# Nanobody variants against a nuclear transport factor 2 family protein

The target was a nuclear transport factor 2 family protein from Gammaproteobacteria.

Target sequence: MDESHCRHLIEHYLQAYNRFDIDAMLAVLAHNVRFENHSGGQLTMVTEGIDAFGELARQSAPLFREREQRLLELIFKDGVVLASIGWRGVFAQDIPDGPGAGTELALQGHSEFAFEDGRIVRIVDRS

Starting nanobody, numbered sequentially rather than by an antibody scheme: QLQLVESGGGLVQAGGSLRLSCTASGFFGTMGWFRQGPGKEREFVASINSGGGSTNYADSVKGRFTISRDNAKNTLYLQMNSLKSEDTAVYYCAAGGWMPYSIYDKEDNYFYWGKGTRVTVSS

Modelled complex:
């Protein structure tokens, strides 16, 4: 799959995330998609399959009134794409002992994307 | 509305065992247990990733407590063995929302909290 197609799938996925469109996010994922989050070298979150990922995405969306994964850079290597991403979010409600509603948080990290049969089959977020 | 409800707290003799449960209203990613003892700040106890394959424990409970989850029932467990008086606390179930690039061994990364269940360890 060429770089243009990989970029298109990633951009579609990120744009759907930014507009809270879970169904559009899932539309570019393989049925057996694997999602991982790694922090400080530890695997902190994992889902197997599109149903588990979709449920995670739907439960997480109401936390924010605004959110954005902004694409900063793509590096295409050996059928895998490493994306540098700036994330921001604005909390929709007060978090007990945490941020208040309307508080903005910004994070940065990298997302690795792998592809199979014209769909995203693996997403690995690292920070 | 995402909800977490703890159960299983109570009075137990030192050296005894107790199993806490937390029922979630739906699927959650990383889940964890925190506790707040009398006159103390709330502290991390244990966490488990969404798949159940990666766990993390506070040093004070390693080897005595075991965190586990049953995703079919949306239930988180904490098996507490060899209980000590310093384990007396209100125990809270917590879940992290998906926020890219978060860590989950700190309270600030848990956005959904139960009301807690009290554990009292008597000598």
């Amino acid at each position: 799959m060429d770089e243009s197609h990989c970029r298109h799938l990633i951009e579609h996925y990120l744009q759907a995330y930014n507009r809270f469109d879970i169904d559009a996010m899932l539309a570019v994922l393989a049925h057996n998609v694997r999602f991982e989050n790694h922090s400080g070298g530890q695997l902190t979150m994992v889902t197997e399959g599109i149903d588990a990922f979709g449920e995670l995405a739907r439960q997480s969306a109401p936390l924010f009134r605004e959110r954005e994964q902004r694409l900063l850079e793509l590096i295409f290597k050996d059928g895998v794409v490493l994306a540098s991403i700036g994330w921001r979010g604005v909390f929709a409600q007060d978090i007990p002992d945490g941020p208040g509603a309307g508080t903005e948080l910004a994070l940065q990290g990298h997302s690795e994307f792998a592809f199979e049969d014209g769909r995203i089959v693996r997403i690995v977020d690292r920070s | 509305q995402l909800q977490l409800v703890e159960s299983g707290g109570g009075l137990v003799q030192a050296g005894g065992s107790l199993r806490l449960s937390c029922t979630a209203s739906g699927f959650f990613g990383t889940m964890g247990w925190f506790r707040q003892g009398p006159g103390k700040e709330r502290e991390f106890v244990a966490s488990i990733n969404s798949g159940g394959g990666s766990t993390n424990y506070a040093d004070s409970v390693k080897g005595r407590f075991t965190i586990s989850r049953d995703n079919a029932k949306n239930t988180l467990y904490l098996q507490m063995n060899s209980l000590k008086s310093e384990d007396t606390a209100v125990y809270y179930c917590a879940a992290g929302g998906w926020m890219p690039y978060s860590i989950y061994d700190k309270e600030d990364n848990y956005f959904y909290w139960g009301k807690g269940t009290r554990v009292t360890v008597s000598s």

All structures and binding changes described here were computed, not measured.

## Binder contacts with the target's strands and helices

In terms of predicted binding, T30Y left the binder about on par with the starting design. The binder's Thr30 had made a hydrogen bond to the backbone of target Thr44, whereas the tyrosine only grazed target Thr44 and Met45. Binder Ser102 also lost its backbone hydrogen bond to target Asn37. Neither bond appeared indispensable, but the larger ring offered no advantage, and the starting design remained the running best.

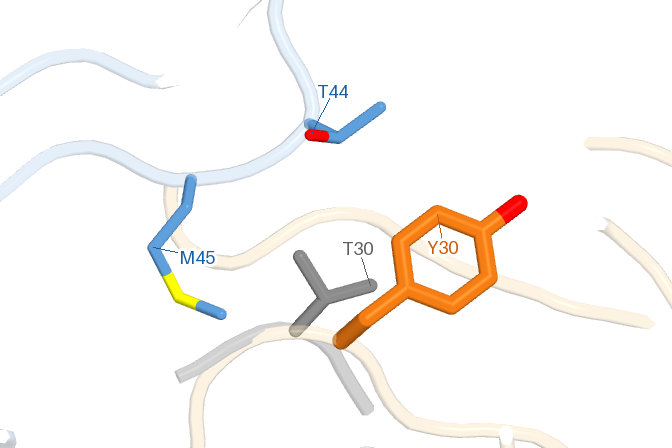
T30Y beside target Thr44 and Met45, with the old side chain in gray, the new one in orange and the target's residues in blue. Throughout, dashed lines are the polar contacts of just the one model drawn; a bond that most other predictions lack is treated as absent in the text.

The design combining Y101N and D108K was predicted to lose affinity, and neither mutation was kept. Binder Tyr101 had rested against target Ile85, Trp87, Gln108, Gly109, Asp125 and Ser127, hydrogen bonding to Ser111 through its side chain and to Asn37 and Ser127 through its backbone. Binder Asp108 had no lasting contact with the target. The variant could not be placed reliably. Loss of the aromatic ring seemed the likelier cause, although its effect could not be separated from the charge reversal.

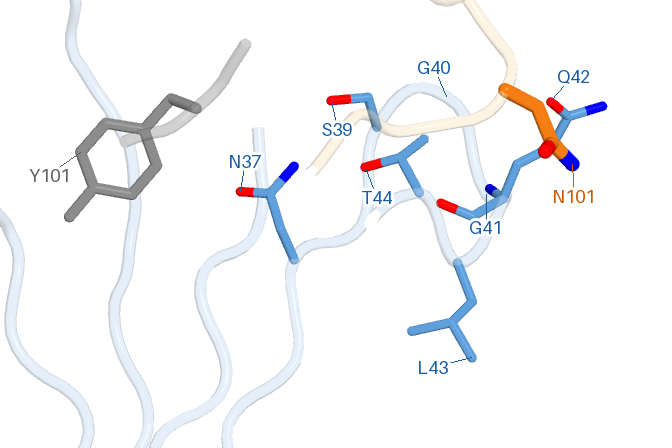
Y101N laid onto the earlier design's pose, with target Asn37 and Ser39 through Thr44.

Variant W98I behaved in the predictions as a compromised binder and was dropped. Binder Trp98 had sat among target Tyr17, Met25, Phe35, Phe53, Leu56 and Ala57, a hydrophobic group supplied mostly by helices, with a backbone hydrogen bond to Ser60. No dependable bound arrangement emerged with isoleucine. Hydrophobicity alone was apparently insufficient, probably because a short, branched side chain cannot span the surface that an indole covers.

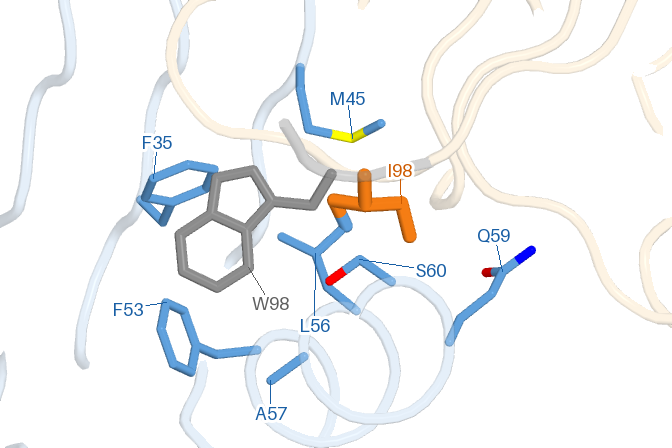
W98I among target Phe35, Met45, Phe53, Leu56, Ala57 and Ser60.

## The target loop around Asp97

With the running best as the baseline, E107K greatly raised predicted affinity for the target. Binder Glu107 had held a negative charge close to target Asp97. The lysine instead lay against Asp97 and hydrogen bonded to its backbone, so the gain plausibly came from replacing repulsion with a complementary charge. Elsewhere, binder Asn49 gained a hydrogen bond to the backbone of target Leu43, while binder Trp98 and Asp108 reached target Met45 and Pro99, respectively. This design became the running best.

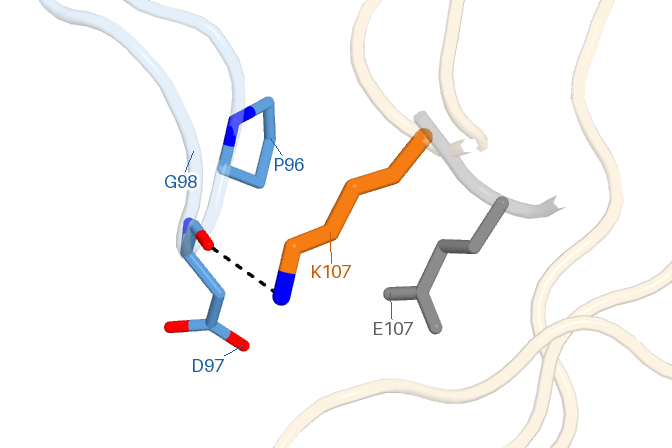
E107K next to target Pro96, Asp97 and Gly98.

## Around target Ser39 and Met45

The I103L variant was compared with the running best, and its predicted binding was judged worse. Binder Ile103 had leaned on target Ser39, while the leucine only brushed Ser39 and Ser127. Binder Ser102 lost its backbone hydrogen bond to target Ser39, and binder Tyr104 lost contact with target Met45. In exchange, binder Arg42 gained a backbone hydrogen bond to target Asp97, and binder Pro100 met target Tyr17. Moving the side chain's branch point may have shifted the binder loop unfavorably. The mutation was not kept.

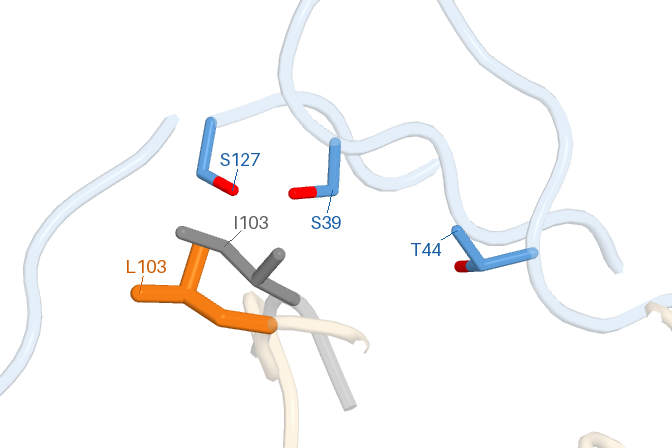
I103L with target Ser39, Thr44 and Ser127.

As far as modelled binding went, G29F made the binder roughly equal to the running best. Binder Gly29 had scarcely reached target Met45, whereas the phenylalanine settled against Thr47, Glu55 and Leu56. Binder Pro100 and Tyr104 also picked up contacts with target Tyr17 and Gln42, respectively. However, binder Asn49 lost its hydrogen bond to target Leu43, and binder Tyr101 and Ser102 lost theirs to target Asn37. The added packing may simply have offset these losses, and Gly29 stayed.

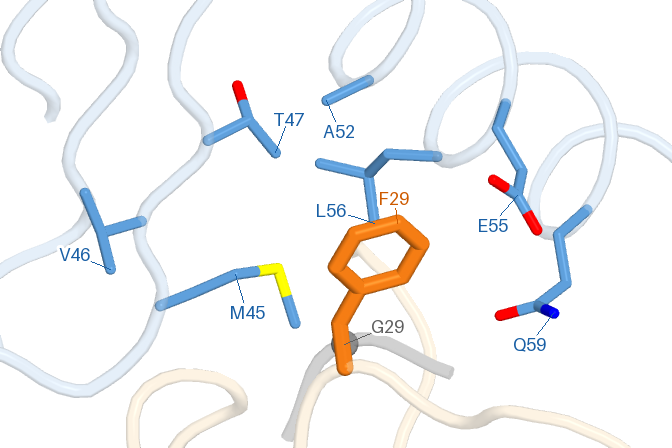
G29F near target Met45, Thr47, Glu55 and Leu56.

## Around target Trp87 and Leu105

The M99L variant was predicted to lose much of its affinity and was set aside. Binder Met99 had contacted target Phe64, Trp87 and Leu105. Leucine kept Trp87 and Leu105 and added Leu107, but no longer reached Phe64. Binder Phe111 also lost target Phe64, and binder Trp98 lost target Met45. This suggested that methionine's long, flexible chain fitted the hydrophobic cluster in a way that a branched one could not.

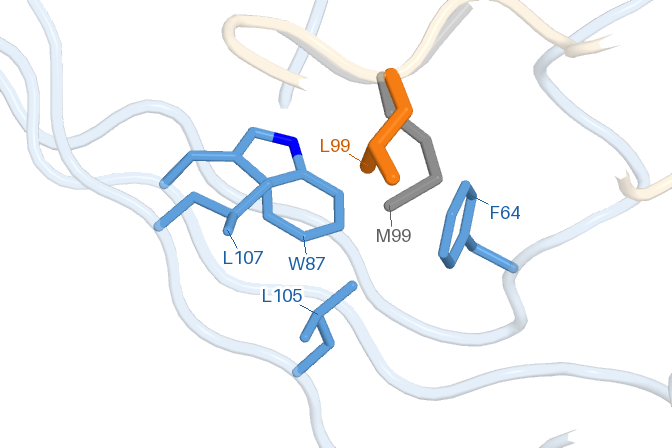
M99L among target Phe64, Trp87, Leu105 and Leu107.

Variant N109R was modelled as a much improved binder and became the running best, with E107K retained. Binder Asn109 had made no consistent contact, and the arginine only skimmed target Leu105 and Leu107. Elsewhere, binder Asn56 came to rest on target Gln42, and binder Ile103 on target Gly40. These modest changes did not explain so large a gain.

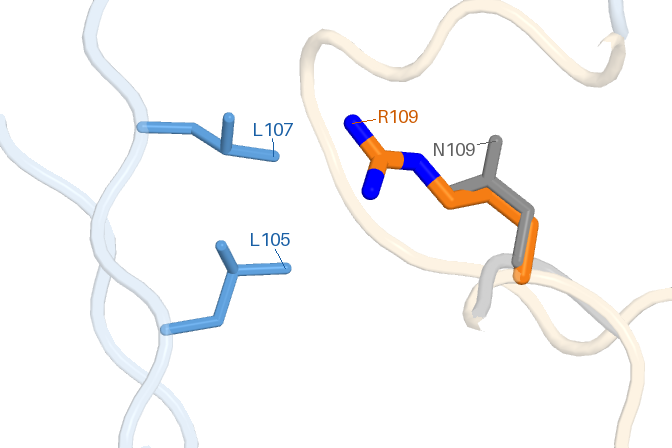
N109R beside target Leu105 and Leu107.

Relative to the running best, T30Y together with Y101T sharply lowered computed affinity, and the pair was discarded. Binder Thr30 had bonded to the backbone of target Thr44. Binder Tyr101 had lain across the target's strands, including Ile85, Trp87, Gln108 to His110 and Asp125 to Ser127, with a hydrogen bond to Ser111. The variant gave no trustworthy complex. Since T30Y alone had been tolerated in the starting design, suspicion fell on Y101T, though this design did not isolate it.

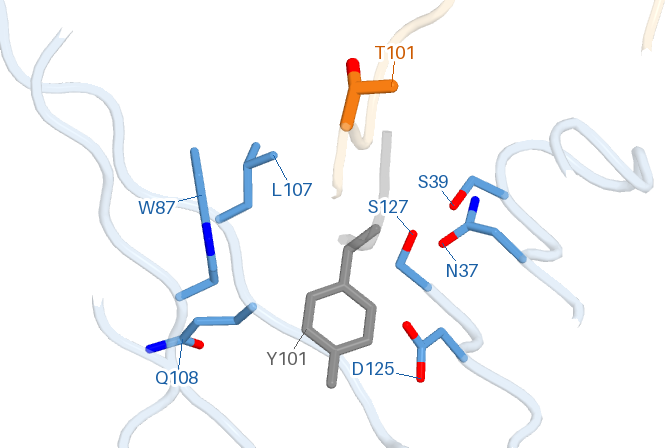
Y101T laid onto the earlier design's pose, with target Asn37, Ser39, Trp87, Gln108, Asp125 and Ser127.

## From target Leu63 to the strands

When the design carrying P100K and F111P was set against the running best, its predicted binding was judged far worse. Binder Pro100 had rested on target Trp87. Binder Phe111 had covered target Leu63, Phe64, Phe91, Gln93 and Ile95, with a backbone hydrogen bond to Gln93. The variant's position on the target was uncertain. Either mutation could have been harmful, since lysine brings charge and flexibility to a nonpolar contact, while proline lacks both an aromatic ring and a backbone NH. Neither was carried forward.

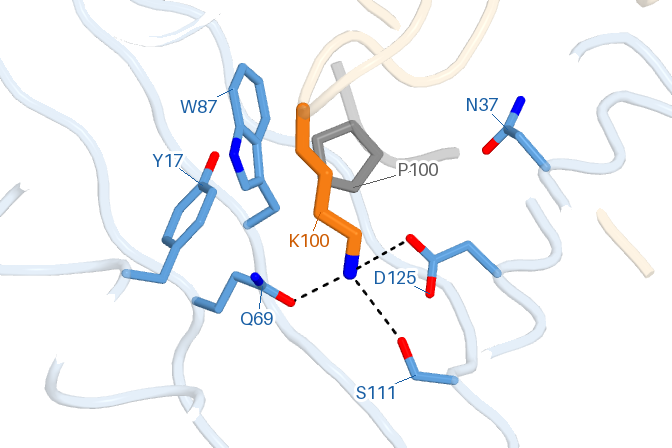
P100K with target Tyr17, Asn37, Gln69, Trp87, Ser111 and Asp125.

In terms of expected binding, Y112L made the binder far inferior to the running best. Binder Tyr112 had hydrogen bonded to the backbone of target Gln59 and lain against Leu63, but leucine held no stable contact. Binder Ser102, Ile103 and Lys107 also lost interactions with target Thr44, Gly40 and Asp97, respectively. The tyrosine's reach and hydroxyl probably helped seat the whole binder loop, and it was retained.

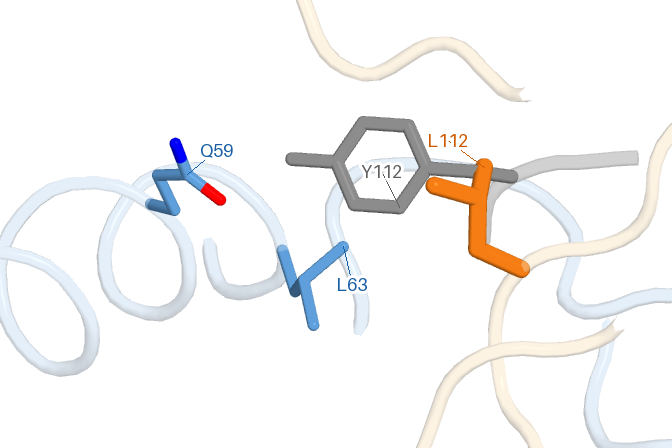
Y112L beside target Gln59 and Leu63.

## The target strands around Ser111 and Thr44

The Y101H variant suffered a large loss of predicted affinity and was not kept. Histidine preserved much of binder Tyr101's network, including hydrogen bonds to target Asn37, Ser111 and Ser127, and added one to the backbone of Arg126. Its losses included the packing against Trp87 and Ser127 and the backbone bond to Ser39. Binder Pro100 gained target Tyr17 and Gln69, while binder Ser102 and Ile103 lost their links to target Thr44 and Gly40, respectively. Hydrogen bonding apparently could not compensate for a smaller, more polar ring.

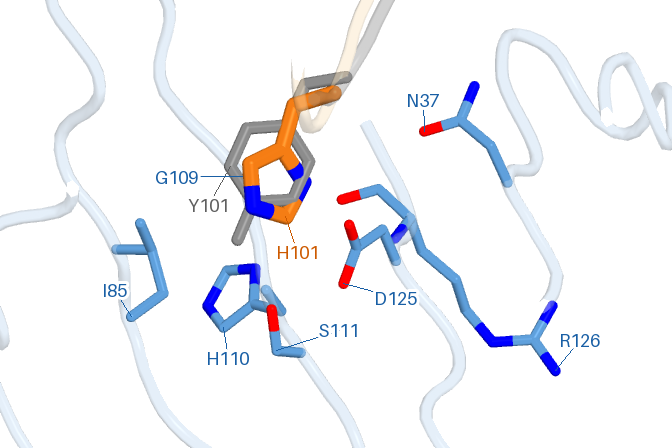
Y101H among target Asn37, Ile85, His110, Ser111, Asp125 and Arg126.

The variant with S54G and I103S behaved as an improved binder in the predictions, and both mutations joined the running best. Binder Ser54 had touched target Leu43 and bonded to its backbone, whereas glycine hardly met it. Binder Ile103 had contacted target Ser39 and Gly40, whereas serine only grazed Ser39. Binder Asn49 shifted from target Thr44 to Val46, binder Pro100 gained target Gln69, and binder Tyr101 lost its backbone bond to target Ser39. The contacts did not account for the improvement, and neither mutation could be credited alone.

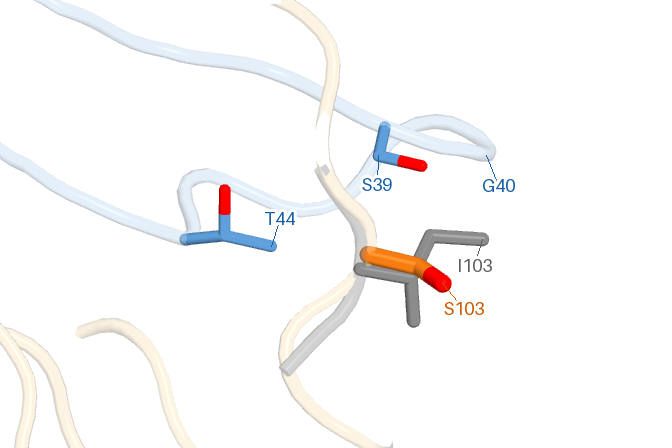
I103S with target Ser39, Gly40 and Thr44.

Against this new baseline, Y101K with F111M greatly lowered predicted affinity, so the running best stood. Binder Tyr101 had covered the target strands around Ile85 and Trp87, and binder Phe111 the patch around target Leu63, Phe91 and Ile95. No reliable pose was found once both rings were gone. A charge at the first site and a less extensive fit at the second were both plausible causes.

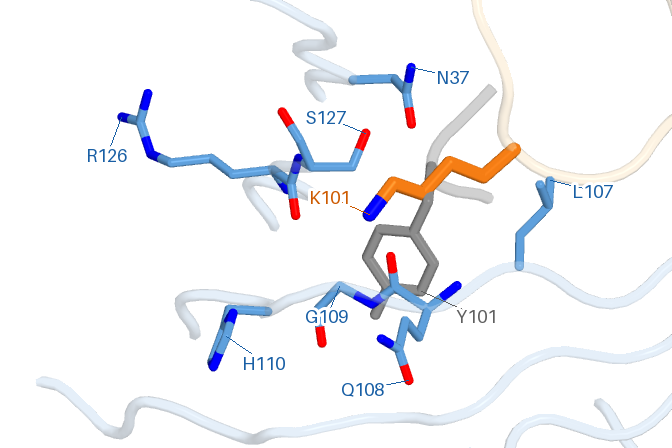
Y101K laid onto the earlier design's pose, with target Asn37, Leu107 through His110, Arg126 and Ser127.

The T30L variant was assessed against the running best, and its modelled binding came out worse. Leucine replaced binder Thr30's hydrogen bond to the backbone of target Thr44 with simple packing. Binder Gln36 lost its hydrogen bond to target Asp97, binder Tyr104 lost target Met45, and binder Asn49 moved from target Val46 back to Thr44. Binder Met99 and Pro100 gained target Leu107 and Tyr17, respectively. Because T30Y had given up the same Thr44 bond without evident cost, the wider rearrangement seemed the better explanation. Thr30 stayed.

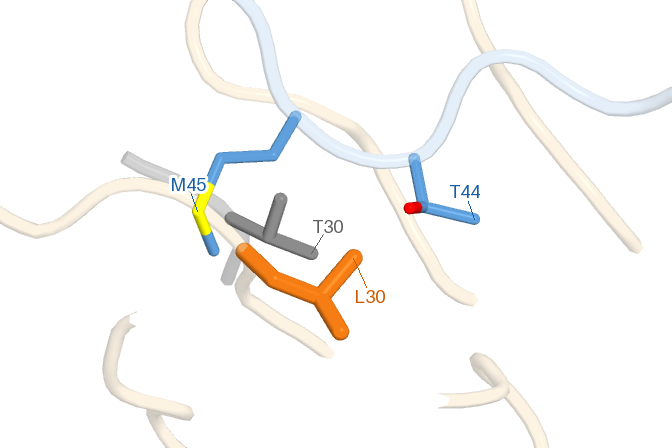
T30L next to target Thr44 and Met45.

## The surface from target Phe64 to Ser127

For binding the target, M99G was expected to make the binder far inferior to the running best, and it was dropped. Binder Met99 had nestled among target Phe64, Trp87, Phe91 and Leu105, and the glycine variant could not be positioned with confidence. Removing the side chain presumably left this hydrophobic space empty and loosened the loop. Together with M99L, the result pointed to a need for both nonpolar bulk and reach.

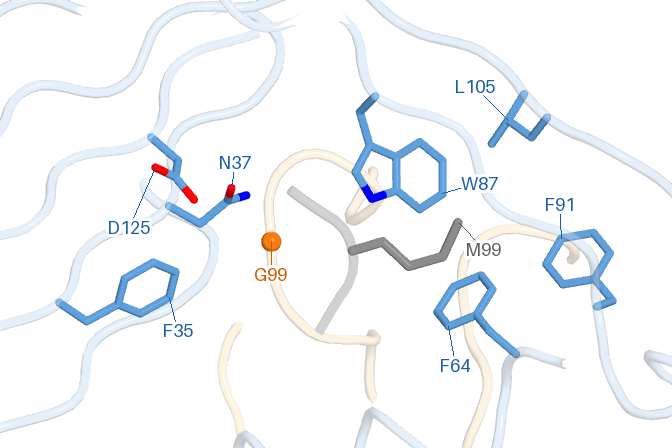
M99G among target Phe35, Phe64, Trp87, Phe91 and Leu105.

The variant with Y101T alone was predicted to lose a great deal of affinity and was not adopted. Threonine touched target Leu107, Gln108, Gly109 and Ser127 and kept the backbone bond to Ser127. It lacked binder Tyr101's contacts with target Ile85, Trp87, His110 and Asp125, and its hydrogen bonds to Asn37 and Ser111. Binder Asn49 traded target Val46 for Thr44, and binder Asn56 lost target Gln42. Threonine seemed too short for this surface, which also fitted the earlier result with T30Y and Y101T together.

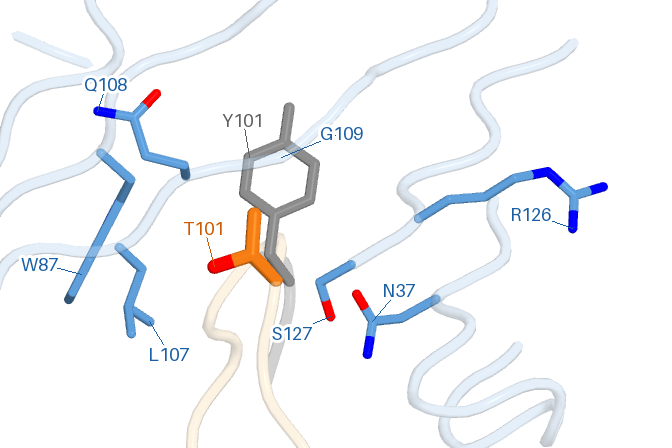
Y101T with target Asn37, Trp87, Leu107, Gln108, Gly109 and Ser127.

## The whole interface

The best design overall carried S54G, I103S, E107K and N109R. It was predicted to bind far better than the start, and its interface was modelled with confidence.

Final sequence: QLQLVESGGGLVQAGGSLRLSCTASGFFGTMGWFRQGPGKEREFVASINSGGGGTNYADSVKGRFTISRDNAKNTLYLQMNSLKSEDTAVYYCAAGGWMPYSSYDKKDRYFYWGKGTRVTVSS

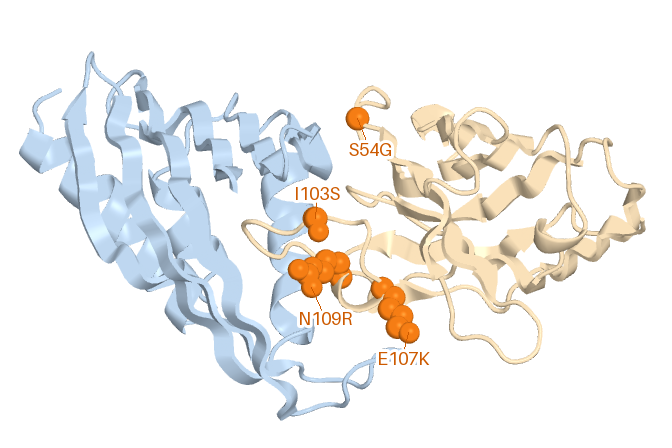
The final complex, with the target in pale blue, the binder in pale orange and the side chains that differ from the start as orange spheres.

The predictions favored an interface carried by binder residues 98 to 112. Position 98 suited tryptophan in the hydrophobic group around target Phe53, and position 99 suited a long, unbranched methionine reaching target Phe64. Position 101 favored tyrosine, which combined packing against target Trp87 with a hydrogen bond to Ser111. Position 112 also favored tyrosine, for its reach to target Gln59 and Leu63. Binder Pro100 and Phe111 looked worth preserving, although they were changed only alongside other mutations.

Around this core, the predictions preferred lysine to glutamate at binder position 107, facing target Asp97, and arginine to asparagine at 109, for reasons the contacts left unclear. Small residues at binder positions 54 and 103 were favored as a pair, while aromatic rings at 29 or 30 brought no evident benefit. The predictions argued against negative charge near target Asp97, smaller replacements for the core aromatic rings, and leucine at binder positions 30, 99 or 103, even where the exchange looked conservative.